# Changing a minibinder against a bacterial phosphodiesterase

The target is a phosphodiesterase from Gammaproteobacteria, or possibly one domain of it.

Target sequence: MKDIIAHRGFWLKTSEQNTKVAFERALSNGFGIETDLRDRNQSLVISHDVPSVDAMPFDTFLGICKHSRKDQKIALNIKADGLQPLLEEFDIKNEHFYFDMSVPDMIGFLKKSMNVFSRYSNIEEEPSLYGDCKGIWLDNFNDNKLNLVILDKFLKDNKNVVLVSPELHKKDESGYWSDLREFINSNPQWSDNIGLCTDYPSKARDYFNEK

Starting binder: SYSDMSEEEQEEIQEEELAELEELFSKLIPPGSLYDLIPEIYRLFEDDLDENGKITDEAIKKAKKIFDDYMGDKGATQDMFNKVIRLVKLQLGL

Backbone model:
Amino acid sequence: MKDIIAHRGFWLKTSEQNTKVAFERALSNGFGIETDLRDRNQSLVISHDVPSVDAMPFDTFLGICKHSRKDQKIALNIKADGLQPLLEEFDIKNEHFYFDMSVPDMIGFLKKSMNVFSRYSNIEEEPSLYGDCKGIWLDNFNDNKLNLVILDKFLKDNKNVVLVSPELHKKDESGYWSDLREFINSNPQWSDNIGLCTDYPSKARDYFNEK
Amino acid sequence: SYSDMSEEEQEEIQEEELAELEELFSKLIPPGSLYDLIPEIYRLFEDDLDENGKITDEAIKKAKKIFDDYMGDKGATQDMFNKVIRLVKLQLGL
């Protein structure tokens, strides 16, 4: 499996989510980071919800990433429209992609040649602008099952796939991880095209690395 | 008492307890595994509080199963489990 991505960083309790300590813990342990982008007063900030005055500036977040390896993936959840001009002002050194924006906003990202992952879920079964996106953010809001048929389809279409682990939706991950590990073991040619966004990144690394 | 401390003082206690756990577990499991064990028990307890905001005996049994699954045959003790539970209780304000 190519990427293990720490959802809102590597946090031990809810208040650490999207904070410096959770980001540093994720990067020092060799994981990628998923985090949430918004604007406040014409500046990019890290925030899942409407930003407070204390929201971390995006340049501070990139400073935290300074000493990480370039292959530690950054997944940037776009929570507000029209961030492309602000994002152009930054040189993001890590491998990264943007996801979860509205379809009109996705067009703006693609026009600027930014790396966009289109969404798939039990609610949104036709990924928008599929032909123009290099990857799929593969989610499931309904249950804790891995849709292996659709995963296989996306991989055969030469998409990179990042899977949303069930615990992000407070559902048990054990069966999902078992099915995913079996799939990867049976299809080693796809190992470099699959990532997992999870709240248990070290457990996932151990589980998927056969140690 | 802990509940009478400021949030900052409470965070310092939690950091000390985590550092003690890191040292205690360092020869048994990777640090990353400890960092996953803690939030897994945190979420279990957060979701299973009783009517008085207290952790149930059923939640403790489930936490023990989670702990044993992480530790396997690595020689973990009841005292180590109790220390993990203590940290998680502190994180929840219990």

All structures and binding effects here are predictions from modelled interfaces, not measurements.

## Design 1: G32A

The predicted binding outlook for G32A is positive. In the binder's helix 2, G32 only grazes target F10, N29 and S202. Alanine rests against F10 and forms a backbone hydrogen bond with S202. Its methyl group probably fills a small gap, and may also steady the helix. This design becomes the parent sequence, the best so far and the basis for further changes.

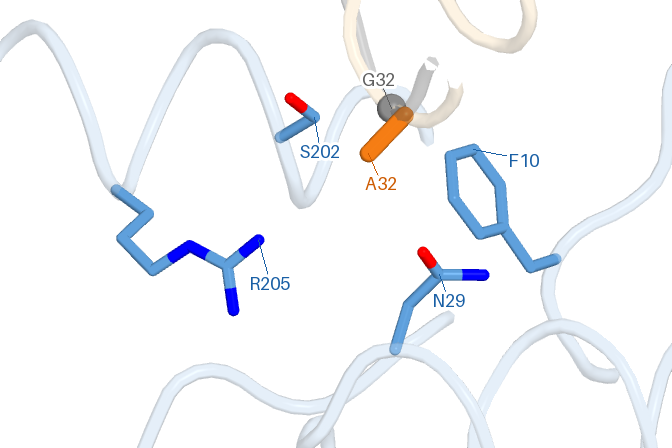
G32A near target F10, N29, S202 and R205, with the old residue gray, the new one orange and target residues blue. Throughout, dashed lines are the polar contacts of just the one model drawn; some don't hold up in repeat predictions, and the text doesn't count them.

## Design 2: A32M/D36I

A32M/D36I is predicted to impair binding severely. Methionine keeps none of alanine's contacts. Binder D36 lies against target F10, Y200, S202 and K203 and hydrogen-bonds to the backbone of the last two. Isoleucine touches only S202 and K203, and its hydrocarbon side chain cannot make those bonds. Either change could be responsible, and neither is kept.

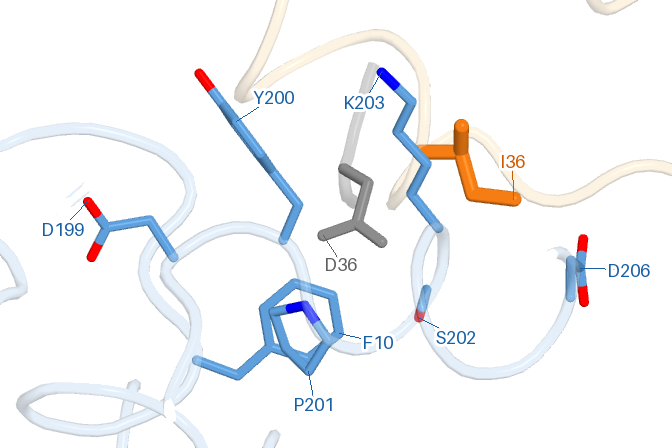
D36I among target F10, Y200, S202 and K203.

## Design 3: Q14K/I38V

The modelled interaction between the target and the Q14K/I38V variant suffers greatly. In the parent sequence, Q14 of helix 1 hydrogen-bonds to target K13, and I38 of helix 2 meets target L12. A new lysine might repel K13, and the shorter valine might fall short of L12, but no reliable bound structure emerges to support either idea. Both changes are dropped.

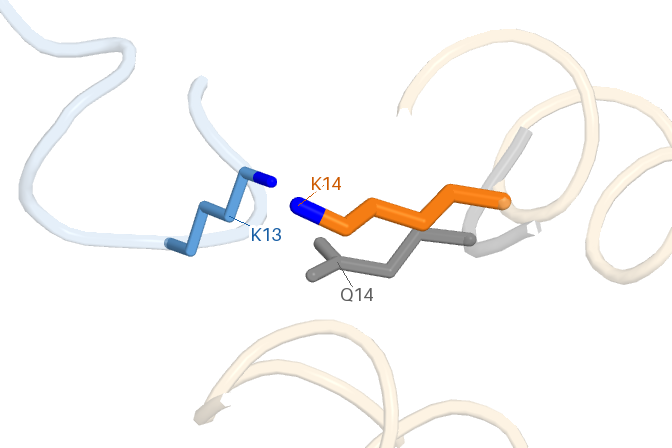
Q14K beside target K13.

## Design 4: E11W/Y42T

E11W/Y42T is expected to bind far more loosely than the parent sequence, which is retained. Both original residues engage target K13: E11 of helix 1 through a salt bridge, and Y42 of helix 2 through packing. The variant cannot be placed with confidence. Losing the charge, the ring or both may leave that lysine poorly held.

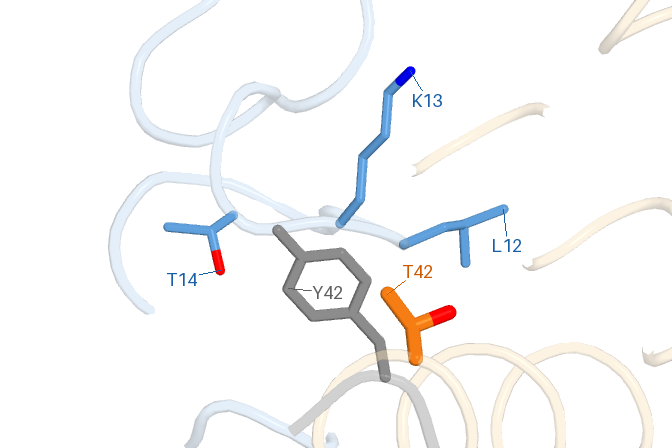
Y42T near target L12, K13 and T14.

## Design 5: E11A/Y35W

With E11A/Y35W, predicted affinity falls far below that of the parent sequence. Alanine cannot form the salt bridge to target K13, while tryptophan enlarges a helix 2 ring that lies against target F10, L12 and R25. The binding arrangement is uncertain, and this design alone cannot separate the two effects. The pair is discarded.

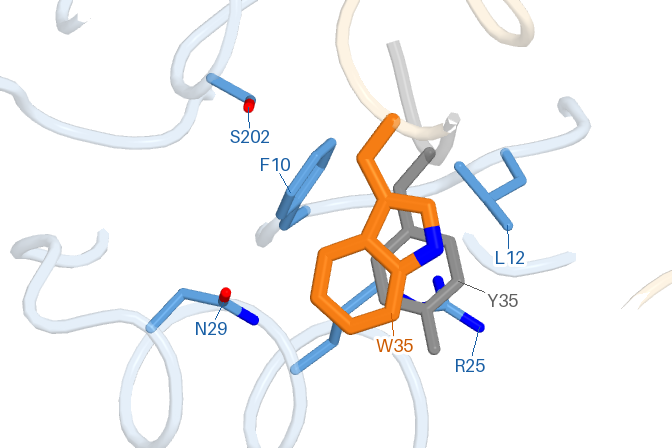
Y35W near target F10, L12, R25, N29 and S202.

## Design 6: Y42L/R43K

Relative to the parent sequence, Y42L/R43K makes a much poorer predicted binder. Binder Y42 rests on target K13, while its neighbour R43 touches target W11, hydrogen-bonds to the E167 backbone and forms a salt bridge with D199. Leucine lacks tyrosine's flat ring, and lysine keeps the charge without arginine's broad hydrogen-bonding tip. With no dependable model of the complex, the cause remains open. Neither change is kept.

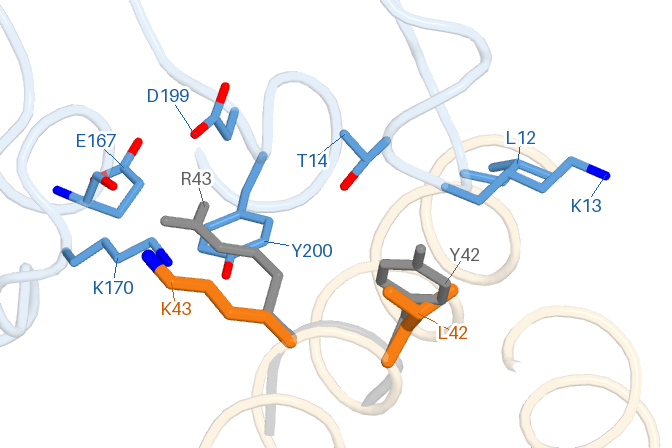
Y42L/R43K laid onto the earlier design's pose, near target K13, T14, E167 and D199.

## Design 7: E8A/Q91M

For E8A/Q91M, the computed binding outlook is favorable. Binder position 8, in helix 1, makes no lasting target contact as either residue. In helix 4, Q91 touches target K13, whereas M91 reaches L12 too. A flexible, nonpolar side chain suits that leucine, so Q91M is the likelier contributor, although it is not tested alone. Both changes enter the parent sequence.

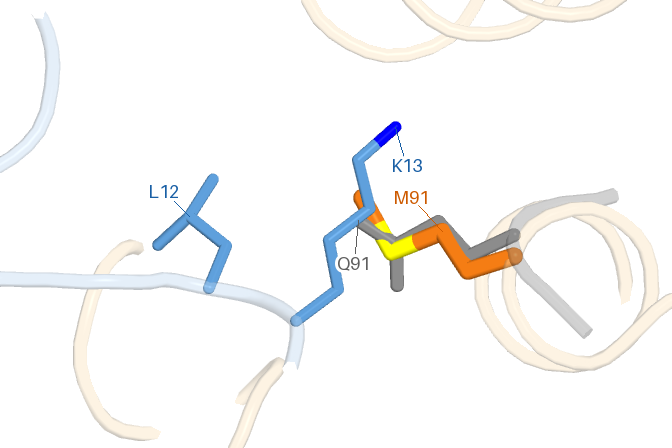
Q91M beside target L12 and K13.

## Design 8: A32L

A32L is predicted to impair binding. In the current parent sequence, A32 lightly brushes target F10, N29, S202 and R205, but leucine finds no stable contact. Binder L18 loses target L12. Binder D36 loses target F10 and Y200 and approaches the like-charged D206. The larger side chain seems to displace its neighbours, and new contacts from binder D36 to target S202 and binder P39 to target Y200 apparently do not compensate. Alanine stays.

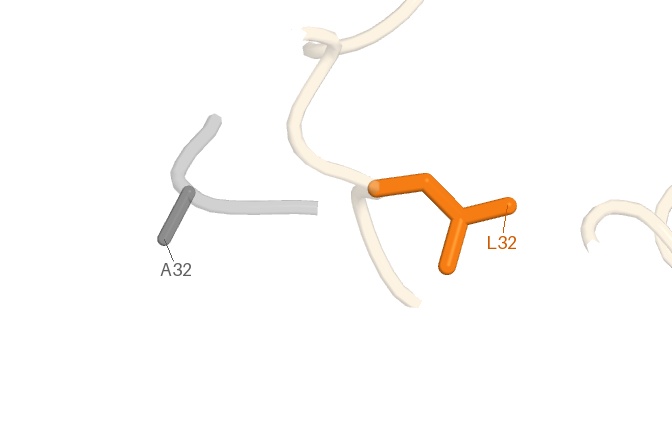
A32L with the old binder laid onto the new pose and no target residue close enough to draw.

## Design 9: A32I

The predicted interaction with the A32I variant suffers badly. Isoleucine also gives up alanine's light contacts, with the same gains and losses elsewhere as leucine. Branching next to the backbone suits a helix less well, but the contacts do not explain the larger penalty. The parent sequence stands.

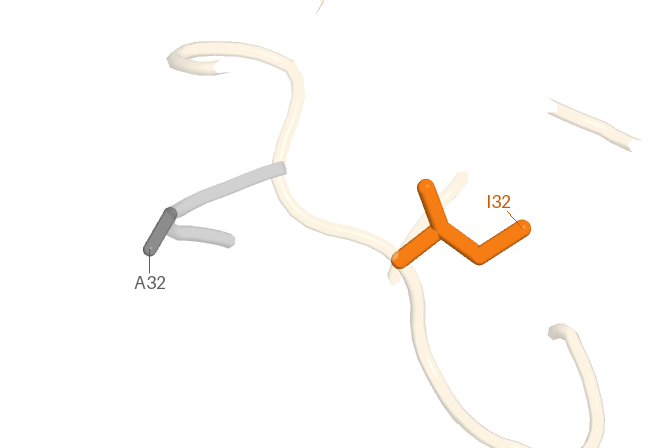
A32I with the old binder laid onto the new pose and no target residue within drawing range.

## Design 10: E40Y

E40Y is expected to bind much more loosely than the parent sequence. Binder E40, in helix 2, lies against target Y200 and forms a salt bridge with K203, despite sitting near the like-charged E173. Tyrosine keeps only the Y200 contact. The binder shifts, and its L18, Y35 and D36 lose target L12, R25 and F10, respectively. The salt bridge may outweigh the nearby repulsion, or the ring may be too bulky. E40 is retained.

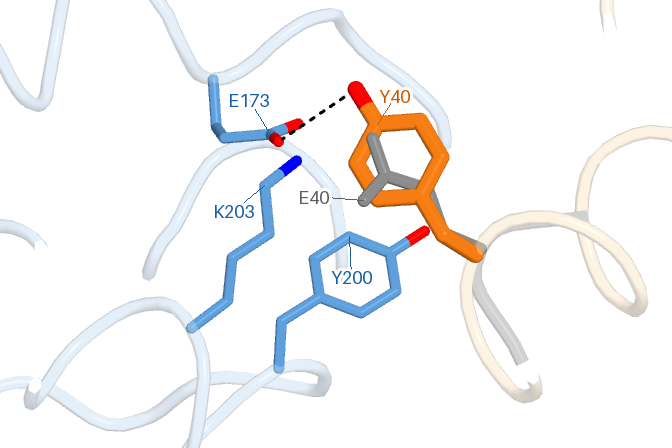
E40Y near target E173, Y200 and K203.

## Design 11: D36V/Y42W

With D36V/Y42W, computed affinity drops sharply against the parent sequence. Valine cannot reproduce aspartate's hydrogen bonds to the backbone of target S202 and K203, and tryptophan adds bulk where tyrosine meets target K13. No trustworthy complex emerges to distinguish these explanations, and both changes are set aside.

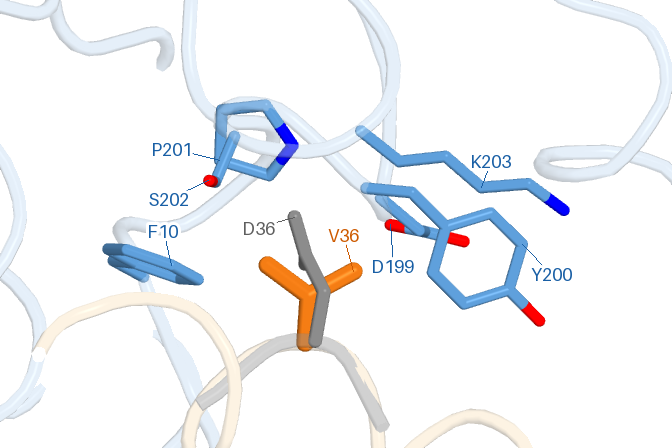
D36V laid onto the earlier design's pose, near target F10, Y200, S202 and K203.

## Design 12: D36Y

Relative to the parent sequence, D36Y makes a far poorer predicted binder. The variant has no convincing placement, but this single change isolates the importance of binder position 36. A short carboxylate probably fits beside target F10 and Y200 while accepting backbone hydrogen bonds from S202 and K203, a combination that tyrosine, valine and isoleucine cannot offer. D36 stays.

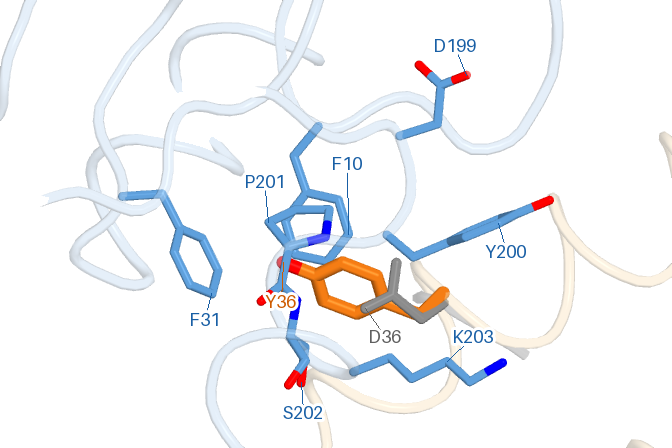
D36Y laid onto the earlier design's pose, near target F10, F31, Y200, S202 and K203.

## Design 13: E11N/Y35V

The predicted binding outlook for E11N/Y35V is strongly negative. Asparagine removes the charge that pairs with target K13, and valine is probably too small to span target F10, L12 and R25 as tyrosine does. The bound arrangement is unresolved, and either loss could matter. Neither change carries forward.

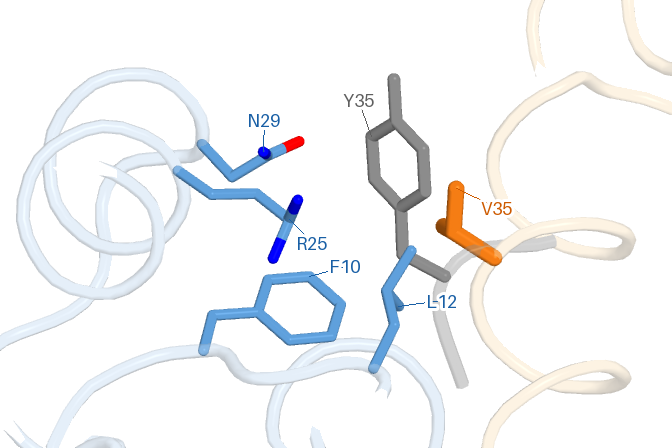
Y35V near target F10, L12, R25 and N29.

## Design 14: S33N/R43K

S33N/R43K is predicted to weaken binding. In helix 2, N33 turns serine's glancing contact with target S202 into a hydrogen bond. Binder K43 preserves arginine's bonds to target E167 and D199, trading packing against E167 for Y200. However, binder Y35 loses target R25, and binder D36 leaves target F10 and Y200 and nears D206. These indirect losses may outweigh the gains, though neither change can be singled out. The parent sequence stands.

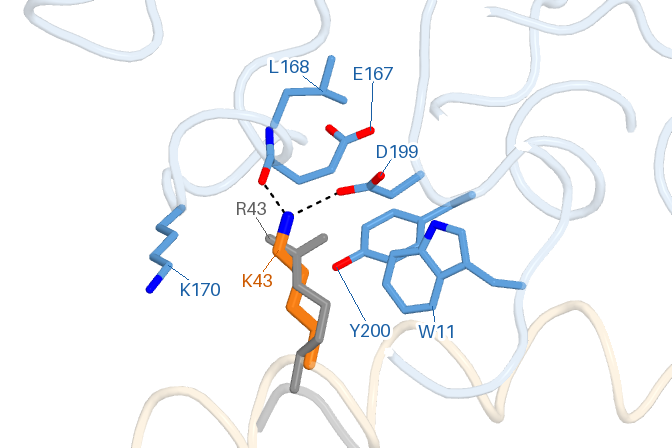
R43K among target W11, E167, D199 and Y200.

## Design 15: P39A

The modelled interaction with the P39A variant benefits greatly. Binder P39 touches target W11 and L12, and alanine keeps only L12. Elsewhere, binder A32 settles against target F10, and binder E46 gains a hydrogen bond to target T14. Proline interrupts a helix's backbone hydrogen bonding, so replacing it plausibly lets helix 2 lie better along the target. P39A joins the parent sequence.

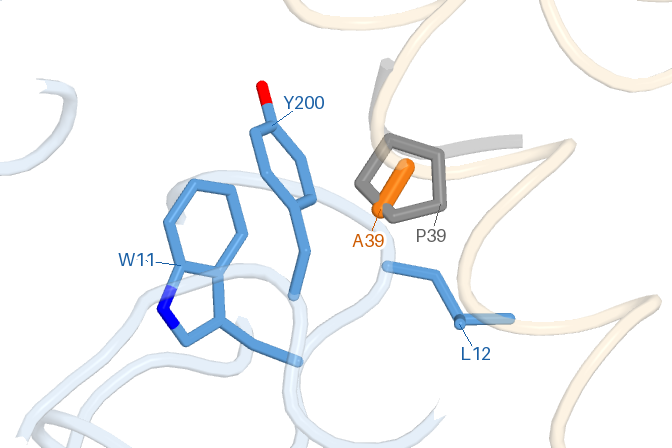
P39A near target W11, L12 and Y200.

## Design 16: Y35W

Y35W is expected to bind about as well as the parent sequence. Tryptophan covers target F10, L12 and R25 as tyrosine does, although binder A32 loses target N29 and binder S33 loses its backbone hydrogen bond to target S202. This tolerance points toward E11A as the problem in design 5, with the caution that the parent sequence has since changed. Y35 is retained.

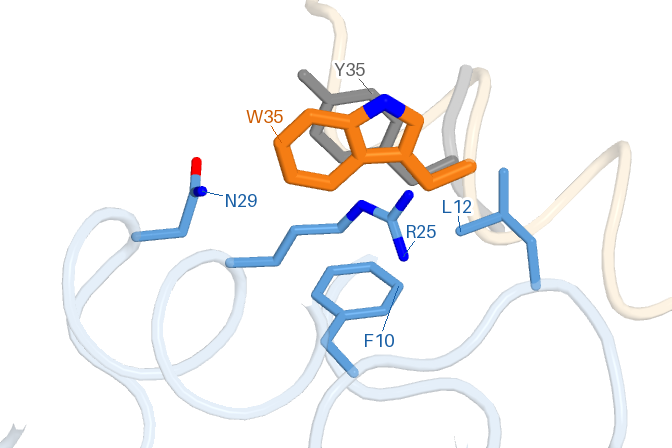
Y35W beside target F10, L12, R25 and N29.

## The resulting binder

The best overall is design 15, which carries E8A/G32A/P39A/Q91M. Its interface is modelled confidently, and it is predicted to bind far better than the starting binder.

Final sequence: SYSDMSEAEQEEIQEEELAELEELFSKLIPPASLYDLIAEIYRLFEDDLDENGKITDEAIKKAKKIFDDYMGDKGATQDMFNKVIRLVKLMLGL

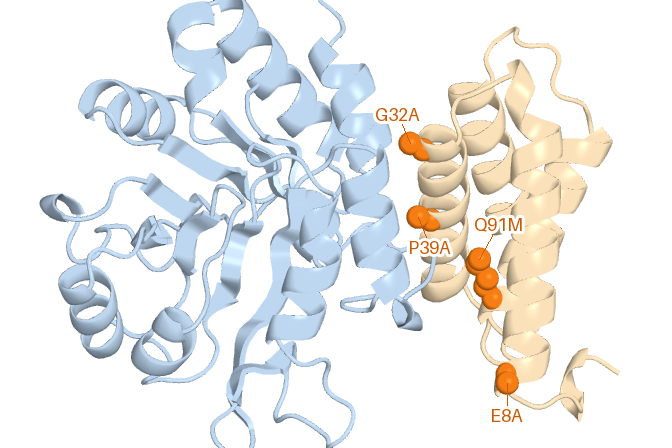
The whole final complex, with the target pale blue, the binder pale orange and side chains that differ from the start as orange spheres.

## What this target wants from a binder

The predictions favor an interface carried by binder helix 2, with alanine at positions 32 and 39. Single changes also support two acidic residues: binder D36 against the backbone of target S202 and K203, and binder E40 paired with target K203. Binder position 35 accepts either tyrosine or tryptophan over target F10, L12 and R25.

Other preferences rest on paired changes and are less certain. They favor binder E11, Q14 and Y42 around target K13, nonpolar binder I38 and M91 against target L12, and binder R43 reaching target E167 and D199.

The predictions disfavor large side chains at binder position 32, proline at 39, and nonpolar or aromatic replacements for D36. They also argue against tyrosine at 40 and, more tentatively, against removing the negative charge at 11.